The binder covers a surface at the C-terminal end of a flavodoxin family protein from Methanomicrobiales. The patch is mostly helical, mixes charged and nonpolar side chains, and extends to the loop that ends the chain. Nothing here has been made or assayed, so all structures and effects on binding are predictions.

Target sequence: MKILALNGSPRGYQSSTRRLLAAACKGASEAGAETKILDICELEIQYCNACGTCYRTGSCILDDDFGMVYGSLLSSDGVIFSSPVYINSVTAQLKTFIDRLADAVHCQRLAGRYGCSISTAGGSHAEEVATYLNSVINTLGGVATGSLGVNIMGDPEAVDSALSMAEALGRDLCDAIGEKRSYPDQEADLLVLRQRMIDLVLANKDEWRSEYEYWESKGVFS

Starting binder: GSNVSEAEGEEMFQIVIEMMREVMEMIEEGKSAEDLEDMKSKVEGLLAEYEEPAKNSDNQKLLRAIAILKALIRLLSEEIKELQ

A model of the two together, with the target as the first chain:
Amino acid sequence: MKILALNGSPRGYQSSTRRLLAAACKGASEAGAETKILDICELEIQYCNACGTCYRTGSCILDDDFGMVYGSLLSSDGVIFSSPVYINSVTAQLKTFIDRLADAVHCQRLAGRYGCSISTAGGSHAEEVATYLNSVINTLGGVATGSLGVNIMGDPEAVDSALSMAEALGRDLCDAIGEKRSYPDQEADLLVLRQRMIDLVLANKDEWRSEYEYWESKGVFS
Amino acid sequence: GSNVSEAEGEEMFQIVIEMMREVMEMIEEGKSAEDLEDMKSKVEGLLAEYEEPAKNSDNQKLLRAIAILKALIRLLSEEIKELQ
């Protein structure tokens, strides 16, 4: 069982968000997972240029670290997204990665997989941002198992007090993967999204050749 | 707008969630095309039943239930075609 953990903080290793992410990875490791943390700020990930080449050919034309992270995401059984709150949202570093995932949306590449999300805020909105990251997991076709948002609010103990919850979140992610745990409300919405994405790719089959061939290989058109 | 109550919409949604679970189980177990056709007819019947109150309703649970029923019909059609 492999878990990919993404740290969106520009502070990398020194981030309060990374402390909670590492705790979740500790919980996952205690549950038997192999975990990998990638600090997005240490990677070269350019802005998406909206060219659509990945829909047509199966690969992004930009030569940077996106391909390595994307390959790791697609080979993992689960994902943990994490970000501090920067002006009511995730960091630009993480959003730049997320913006390049349209192929995973169109092809529902996380179908049958699980994820969870962590966020920290100096002030407020941590849970809202963690919930947004869970919606990204759903948009990619995955099931979100939970989230943890920590509003620090100047409390020097806020992160330390949340470490056991982060460990439990990581363990629960692994338990959900191992059980193939059912989340019926999410699964219903994912079924609808899957059909919508199949219809969208079919409507663009002459231009989105790689994505059409992906769905064709799964037998949805025959 | 319609007057489908919150409780009624929730009940309709839960019926559809259970039907979705049954459809997914049937596909996973490799049920026959005949069994899947019978289930598709049941799903189509429920869709027709729910579309009538939806003509005058903006109840979110009812609208979600209808979207799921339509997706199940497409999925069942795909699976039946694969077995032929």

The binder is an 84-residue minibinder that faces the target with helices 1 and 3. Residues numbered up to 84 below are the binder's, and those from 184 onward are the target's. Each design is built on and compared with the template, the best design so far, which is initially the starting binder.

The first design combines I17Y, R64H and L75Q. In the template, I17 on helix 1 grazes P184, D185 and A188. On helix 3, R64 forms a salt bridge with D189, and L75 lightly touches L191 and R194. The design is predicted to bind much more weakly and is set aside. It has no reliable modelled position on the target. Losing the salt bridge is a plausible cause, since histidine is shorter than arginine and mostly uncharged, but the three effects cannot be separated.

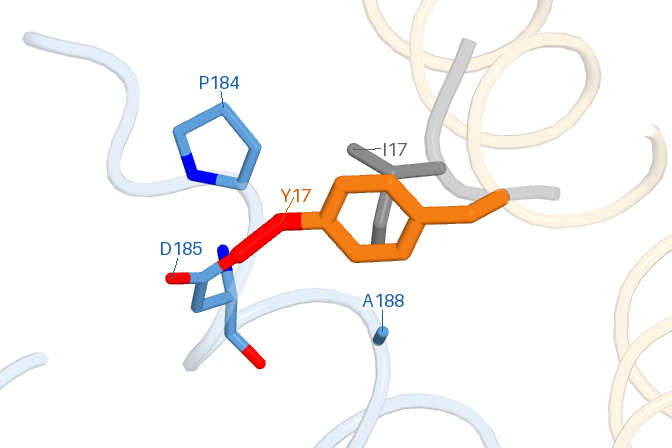
I17Y beside target P184, D185 and A188, with the old side chain gray, the new one orange and the target's residues blue. Each close-up shows one of several predicted models, with close polar atoms joined by dashes; the description keeps to bonds found in a majority of the models.

The next design makes M20K, R64N and A71T. M20 on helix 1 lies against P184, E187 and A188, R64 pairs with D189, and A71 on helix 3 rests on L191. Together the changes are predicted to be very harmful, and the template stays. The new contacts are uncertain. A charge in a packed site, a lost ion pair and a branched side chain in a tight space could each contribute.

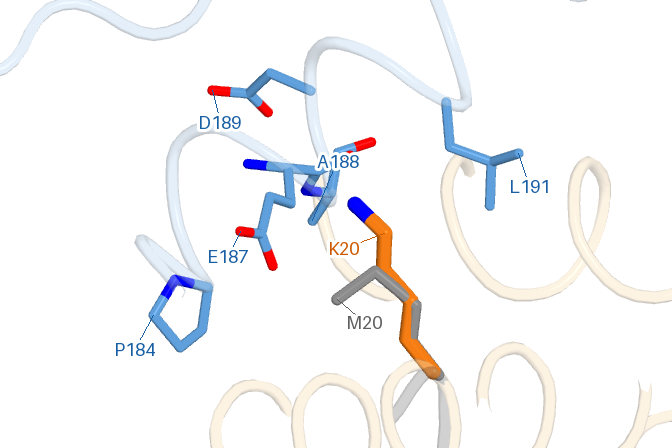
M20K, laid onto the template's pose, with target P184, E187, A188, D189 and L191.

A71G alone removes the methyl group that touches L191. This is predicted to weaken binding greatly, so alanine stays. No dependable complex emerges, perhaps because glycine both leaves a gap and makes the helix less stable.

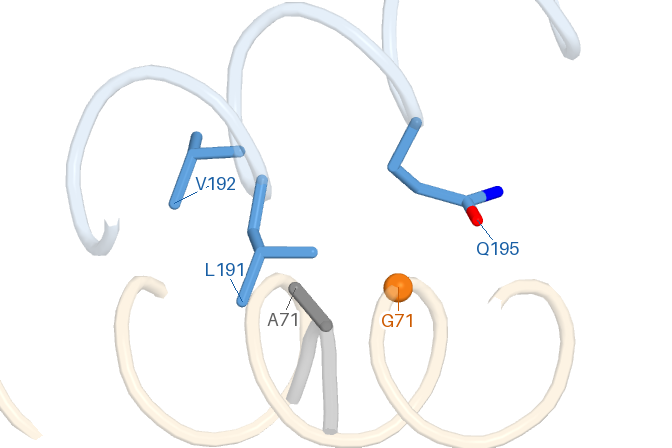
A71G with target L191, V192 and Q195.

I17E puts an acid where isoleucine brushes P184, D185 and A188. Much weaker binding is predicted, and the change is dropped. The binder's placement is unresolved, but repulsion from D185 and nearby target acids could explain why so light a contact is so sensitive.

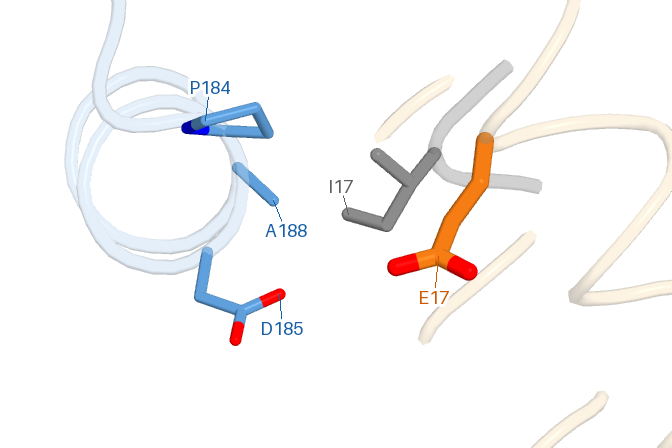
I17E with target P184, D185 and A188.

R64Y, L72M and L75N replace the partner of D189, a leucine packed against L191, and a leucine at the fringe of L191 and R194. The set is predicted to be very harmful and is not kept. With no trustworthy arrangement to inspect, the likely costs are the missing positive charge and a poorer nonpolar surface around L191.

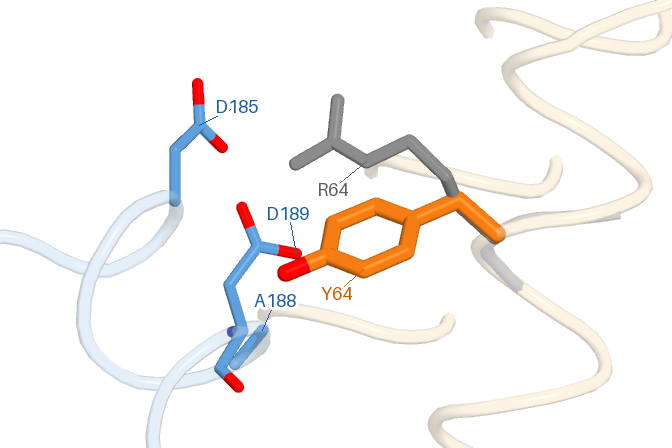
R64Y, laid onto the template's pose, with target D185, A188 and D189.

M20I exchanges the methionine on P184, E187 and A188 for another nonpolar residue. The design is predicted to bind far more weakly, leaving the template unchanged. Its contacts cannot be assigned with confidence. Hydrophobicity alone seems insufficient here: isoleucine branches close to the backbone and may lack the necessary reach.

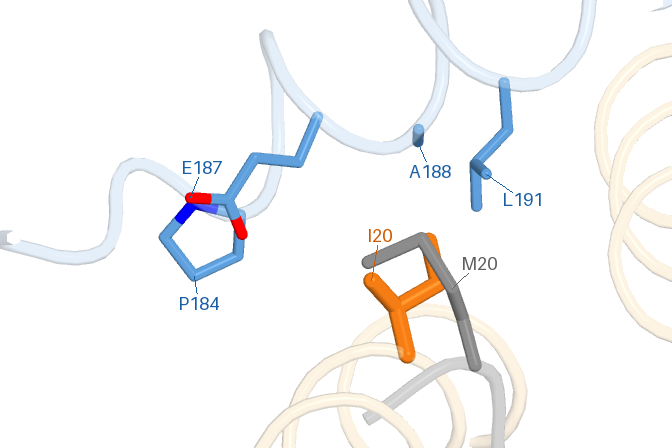
M20I with target P184, E187, A188 and L191.

R74K alters a helix 3 arginine that lies along Q195 and forms a salt bridge with D199. The change is predicted to be helpful, and this design becomes the template. K74 keeps the Q195 contact without the salt bridge, while L75 now packs against L191. The slimmer side chain may let the helix seat better.

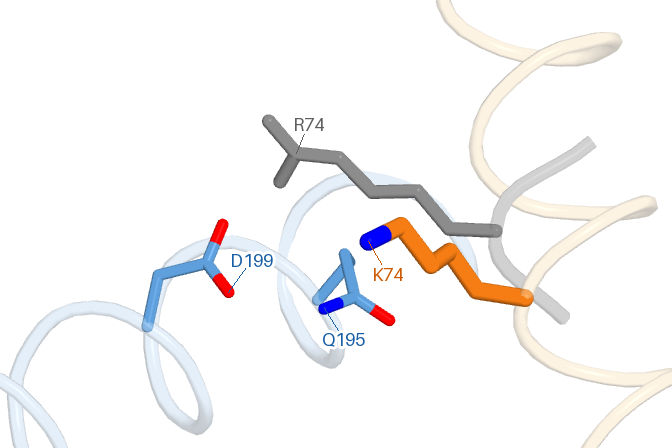
R74K with target Q195 and D199.

M20F places an aromatic ring where methionine meets P184, E187 and A188. It is predicted to strengthen binding greatly and is carried forward. F20 covers E187, A188 and L191, the backbone of A71 hydrogen-bonds to Q195, and K74 pairs with D199. Meanwhile L72 leaves L191, and E78 loses its salt bridge to R194 and its contact with V220. The ring probably fills the space beside L191 better than methionine or isoleucine can, outweighing these losses.

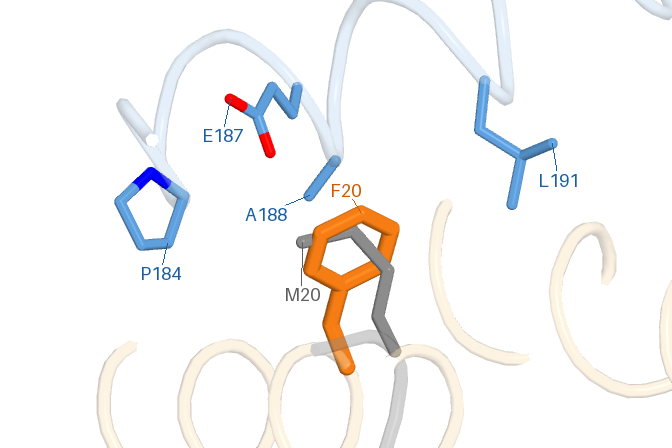
M20F with target P184, E187, A188 and L191.

R21M, E78Q and E82K come together. R21 sits against P184, while neither glutamate, both near the end of helix 3, has a lasting target contact. The design is predicted to bind more tightly, and all three changes enter the template. M21 still touches P184. Q78 hydrogen-bonds to Q195 and the backbone of V220, also packing against V220, and K82 meets G219. Elsewhere K81 reaches S222 and L72 regains L191, although A71 loses its hydrogen bond. Engaging the target's terminal loop and reducing negative charge near an acidic surface may both help, but no one change can be credited.

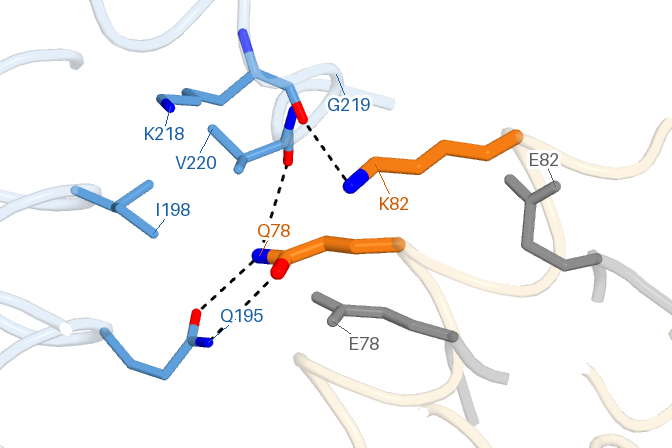
E78Q and E82K with target Q195, I198, K218, G219 and V220.

A71L enlarges an alanine now nestled among L191, V192 and Q195. The prediction is much weaker binding, so the template stands. L71 touches L191 and V192, and I17 settles against P184 and D185, but I68 loses V192, L72 loses L191 and the K74 salt bridge breaks. The extra bulk appears to lever helix 3 away from the target.

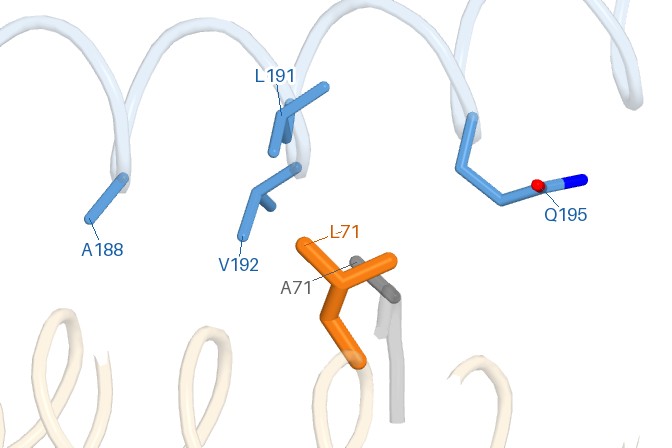
A71L with target A188, L191, V192 and Q195.

Q78F replaces the glutamine that hydrogen-bonds to Q195 and the V220 backbone. It is predicted to be harmless but no real gain, and Q78 is retained. F78 keeps the packing against V220 without those bonds. I17 gains P184 and D185, the A71 backbone bonds to Q195 again, and K81 stops packing against S222. These gains and losses may roughly cancel.

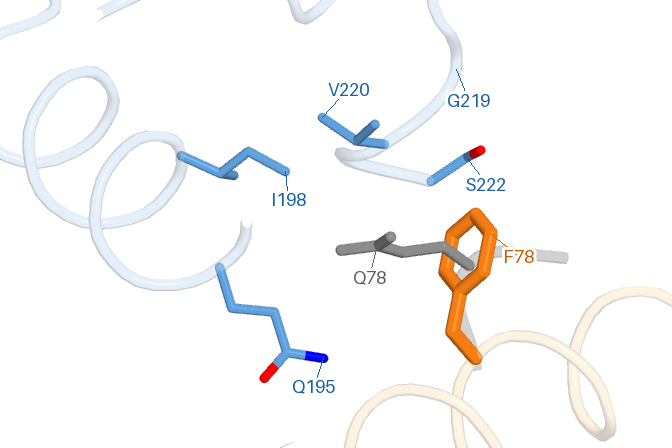
Q78F with target Q195, I198, G219, V220 and S222.

R64N, this time alone, swaps the arginine paired with D189 for a short, neutral amide. It is predicted to weaken binding sharply and is discarded. N64 holds no steady contact with the target, which suggests that the salt bridge is a major anchor.

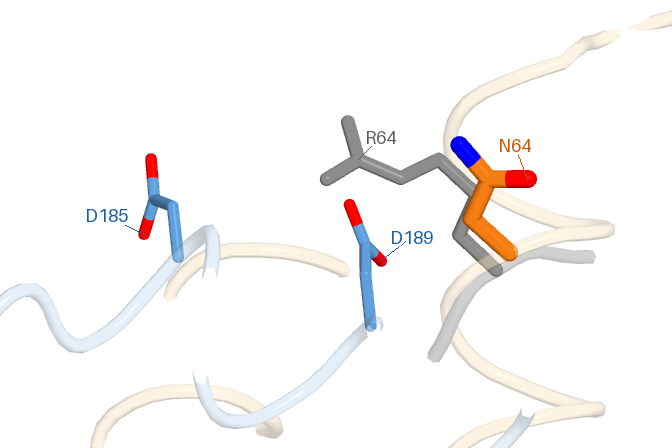
R64N with target D185 and D189.

Another design combines R64L, L75F and K81R. In the template, R64 pairs with D189, L75 lies on L191, and K81 touches S222 and hydrogen-bonds to the backbone of F221 and S222. This design is predicted to bind more weakly and is not adopted. L64 only skims D189, F75 stays on L191, and R81 touches S222 without the hydrogen bonds. The lost polar contacts are the likely cost, though the contacts do not explain why it is milder than for R64N alone.

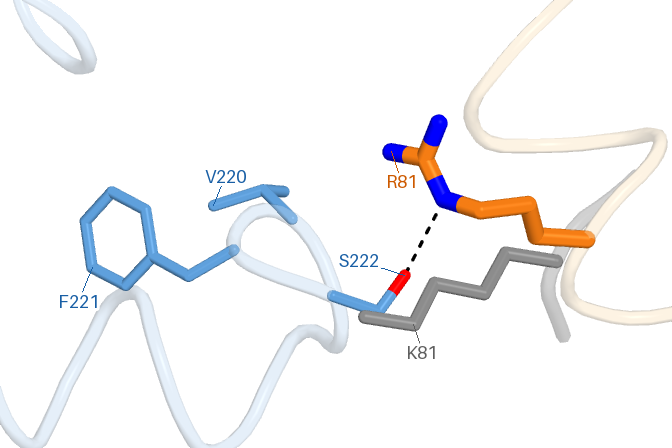
K81R with target V220, F221 and S222.

K74G, Q78F and K82Q alter the lysine on Q195 and D199, the glutamine on Q195 and V220, and the lysine on G219. The combination is predicted to be harmful, so the template is kept. G74 and Q82 make no persistent contact, and F78 merely grazes K218, G219 and V220. Since Q78F alone is about neutral, losing one or both lysines is the likelier cause, and glycine may also loosen the helix.

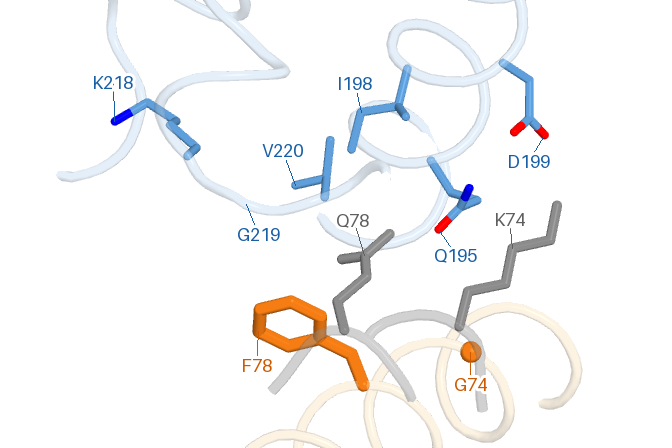
Q78F and K74G with target Q195, I198, D199, K218, G219 and V220.

F13Y and A67D change a helix 1 phenylalanine that just reaches D185 and a helix 3 alanine resting on V192. The pair is predicted to strengthen binding, and both are kept. Y13 packs against D185 and hydrogen-bonds to it, while D67 retains V192 and adds a salt bridge to R196. Each supplies a partner for a charged target residue, so either or both may account for the gain.

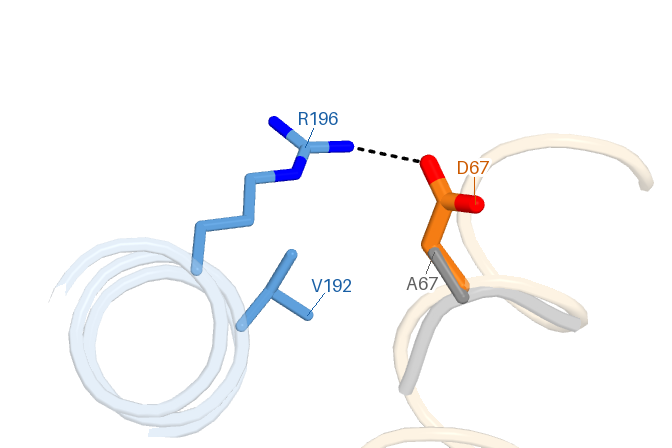
A67D with target V192 and R196.

A71H introduces a ring where alanine contacts L191, V192 and Q195. Binding is predicted to be far weaker, and alanine remains. The binder cannot be placed reliably. As with leucine, the space is probably too small for the new side chain.

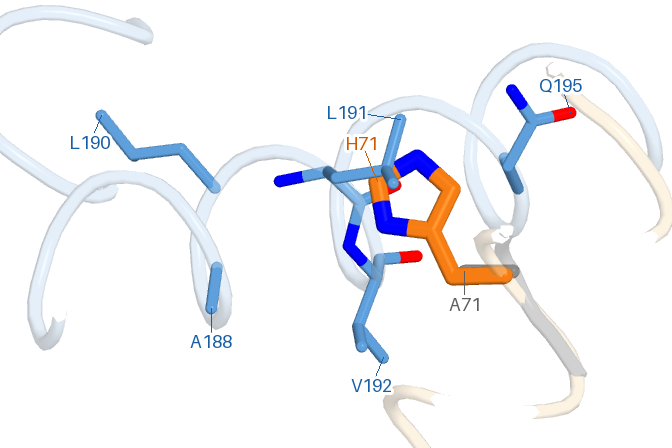
A71H, laid onto the template's pose, with target A188, L190, L191, V192 and Q195.

The best design overall carries F13Y, M20F, R21M, A67D, R74K, E78Q and E82K. It is predicted to bind much more tightly than the starting binder, and its interface is modelled with confidence.

Final binder: GSNVSEAEGEEMYQIVIEMFMEVMEMIEEGKSAEDLEDMKSKVEGLLAEYEEPAKNSDNQKLLRAIDILKALIKLLSQEIKKLQ

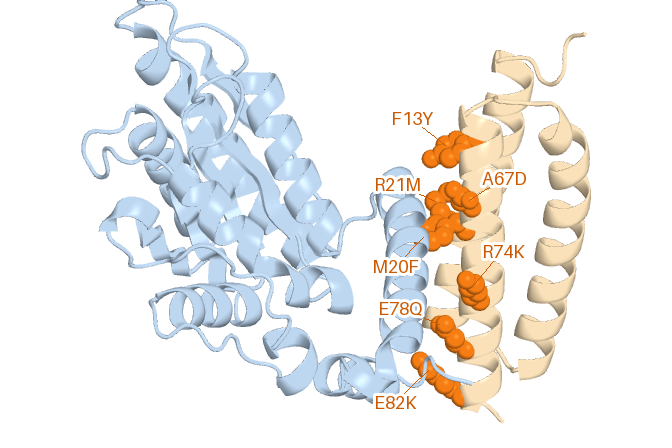
The final complex, with the target pale blue, the binder pale orange and side chains that differ from the start as orange spheres.

The predictions favor a close nonpolar fit around the target's A188, L191 and V192. On the binder, this means phenylalanine at 20 and a small alanine at 71, supported by I68, L72 and L75, with M21 against P184. Around that core they favor complementary polar groups, most clearly R64 opposite D189, along with lysine at 74 near Q195 and D199. Y13 opposite D185 and D67 opposite R196 are supported as a pair. K81 and K82 meet the terminal loop, and position 78 accepts either glutamine or phenylalanine against V220. The changes to avoid are glycine or bulky residues at 71, isoleucine at 20, glutamate at 17 and loss of the arginine at 64, as well as removing the lysines at 74 and 82 together.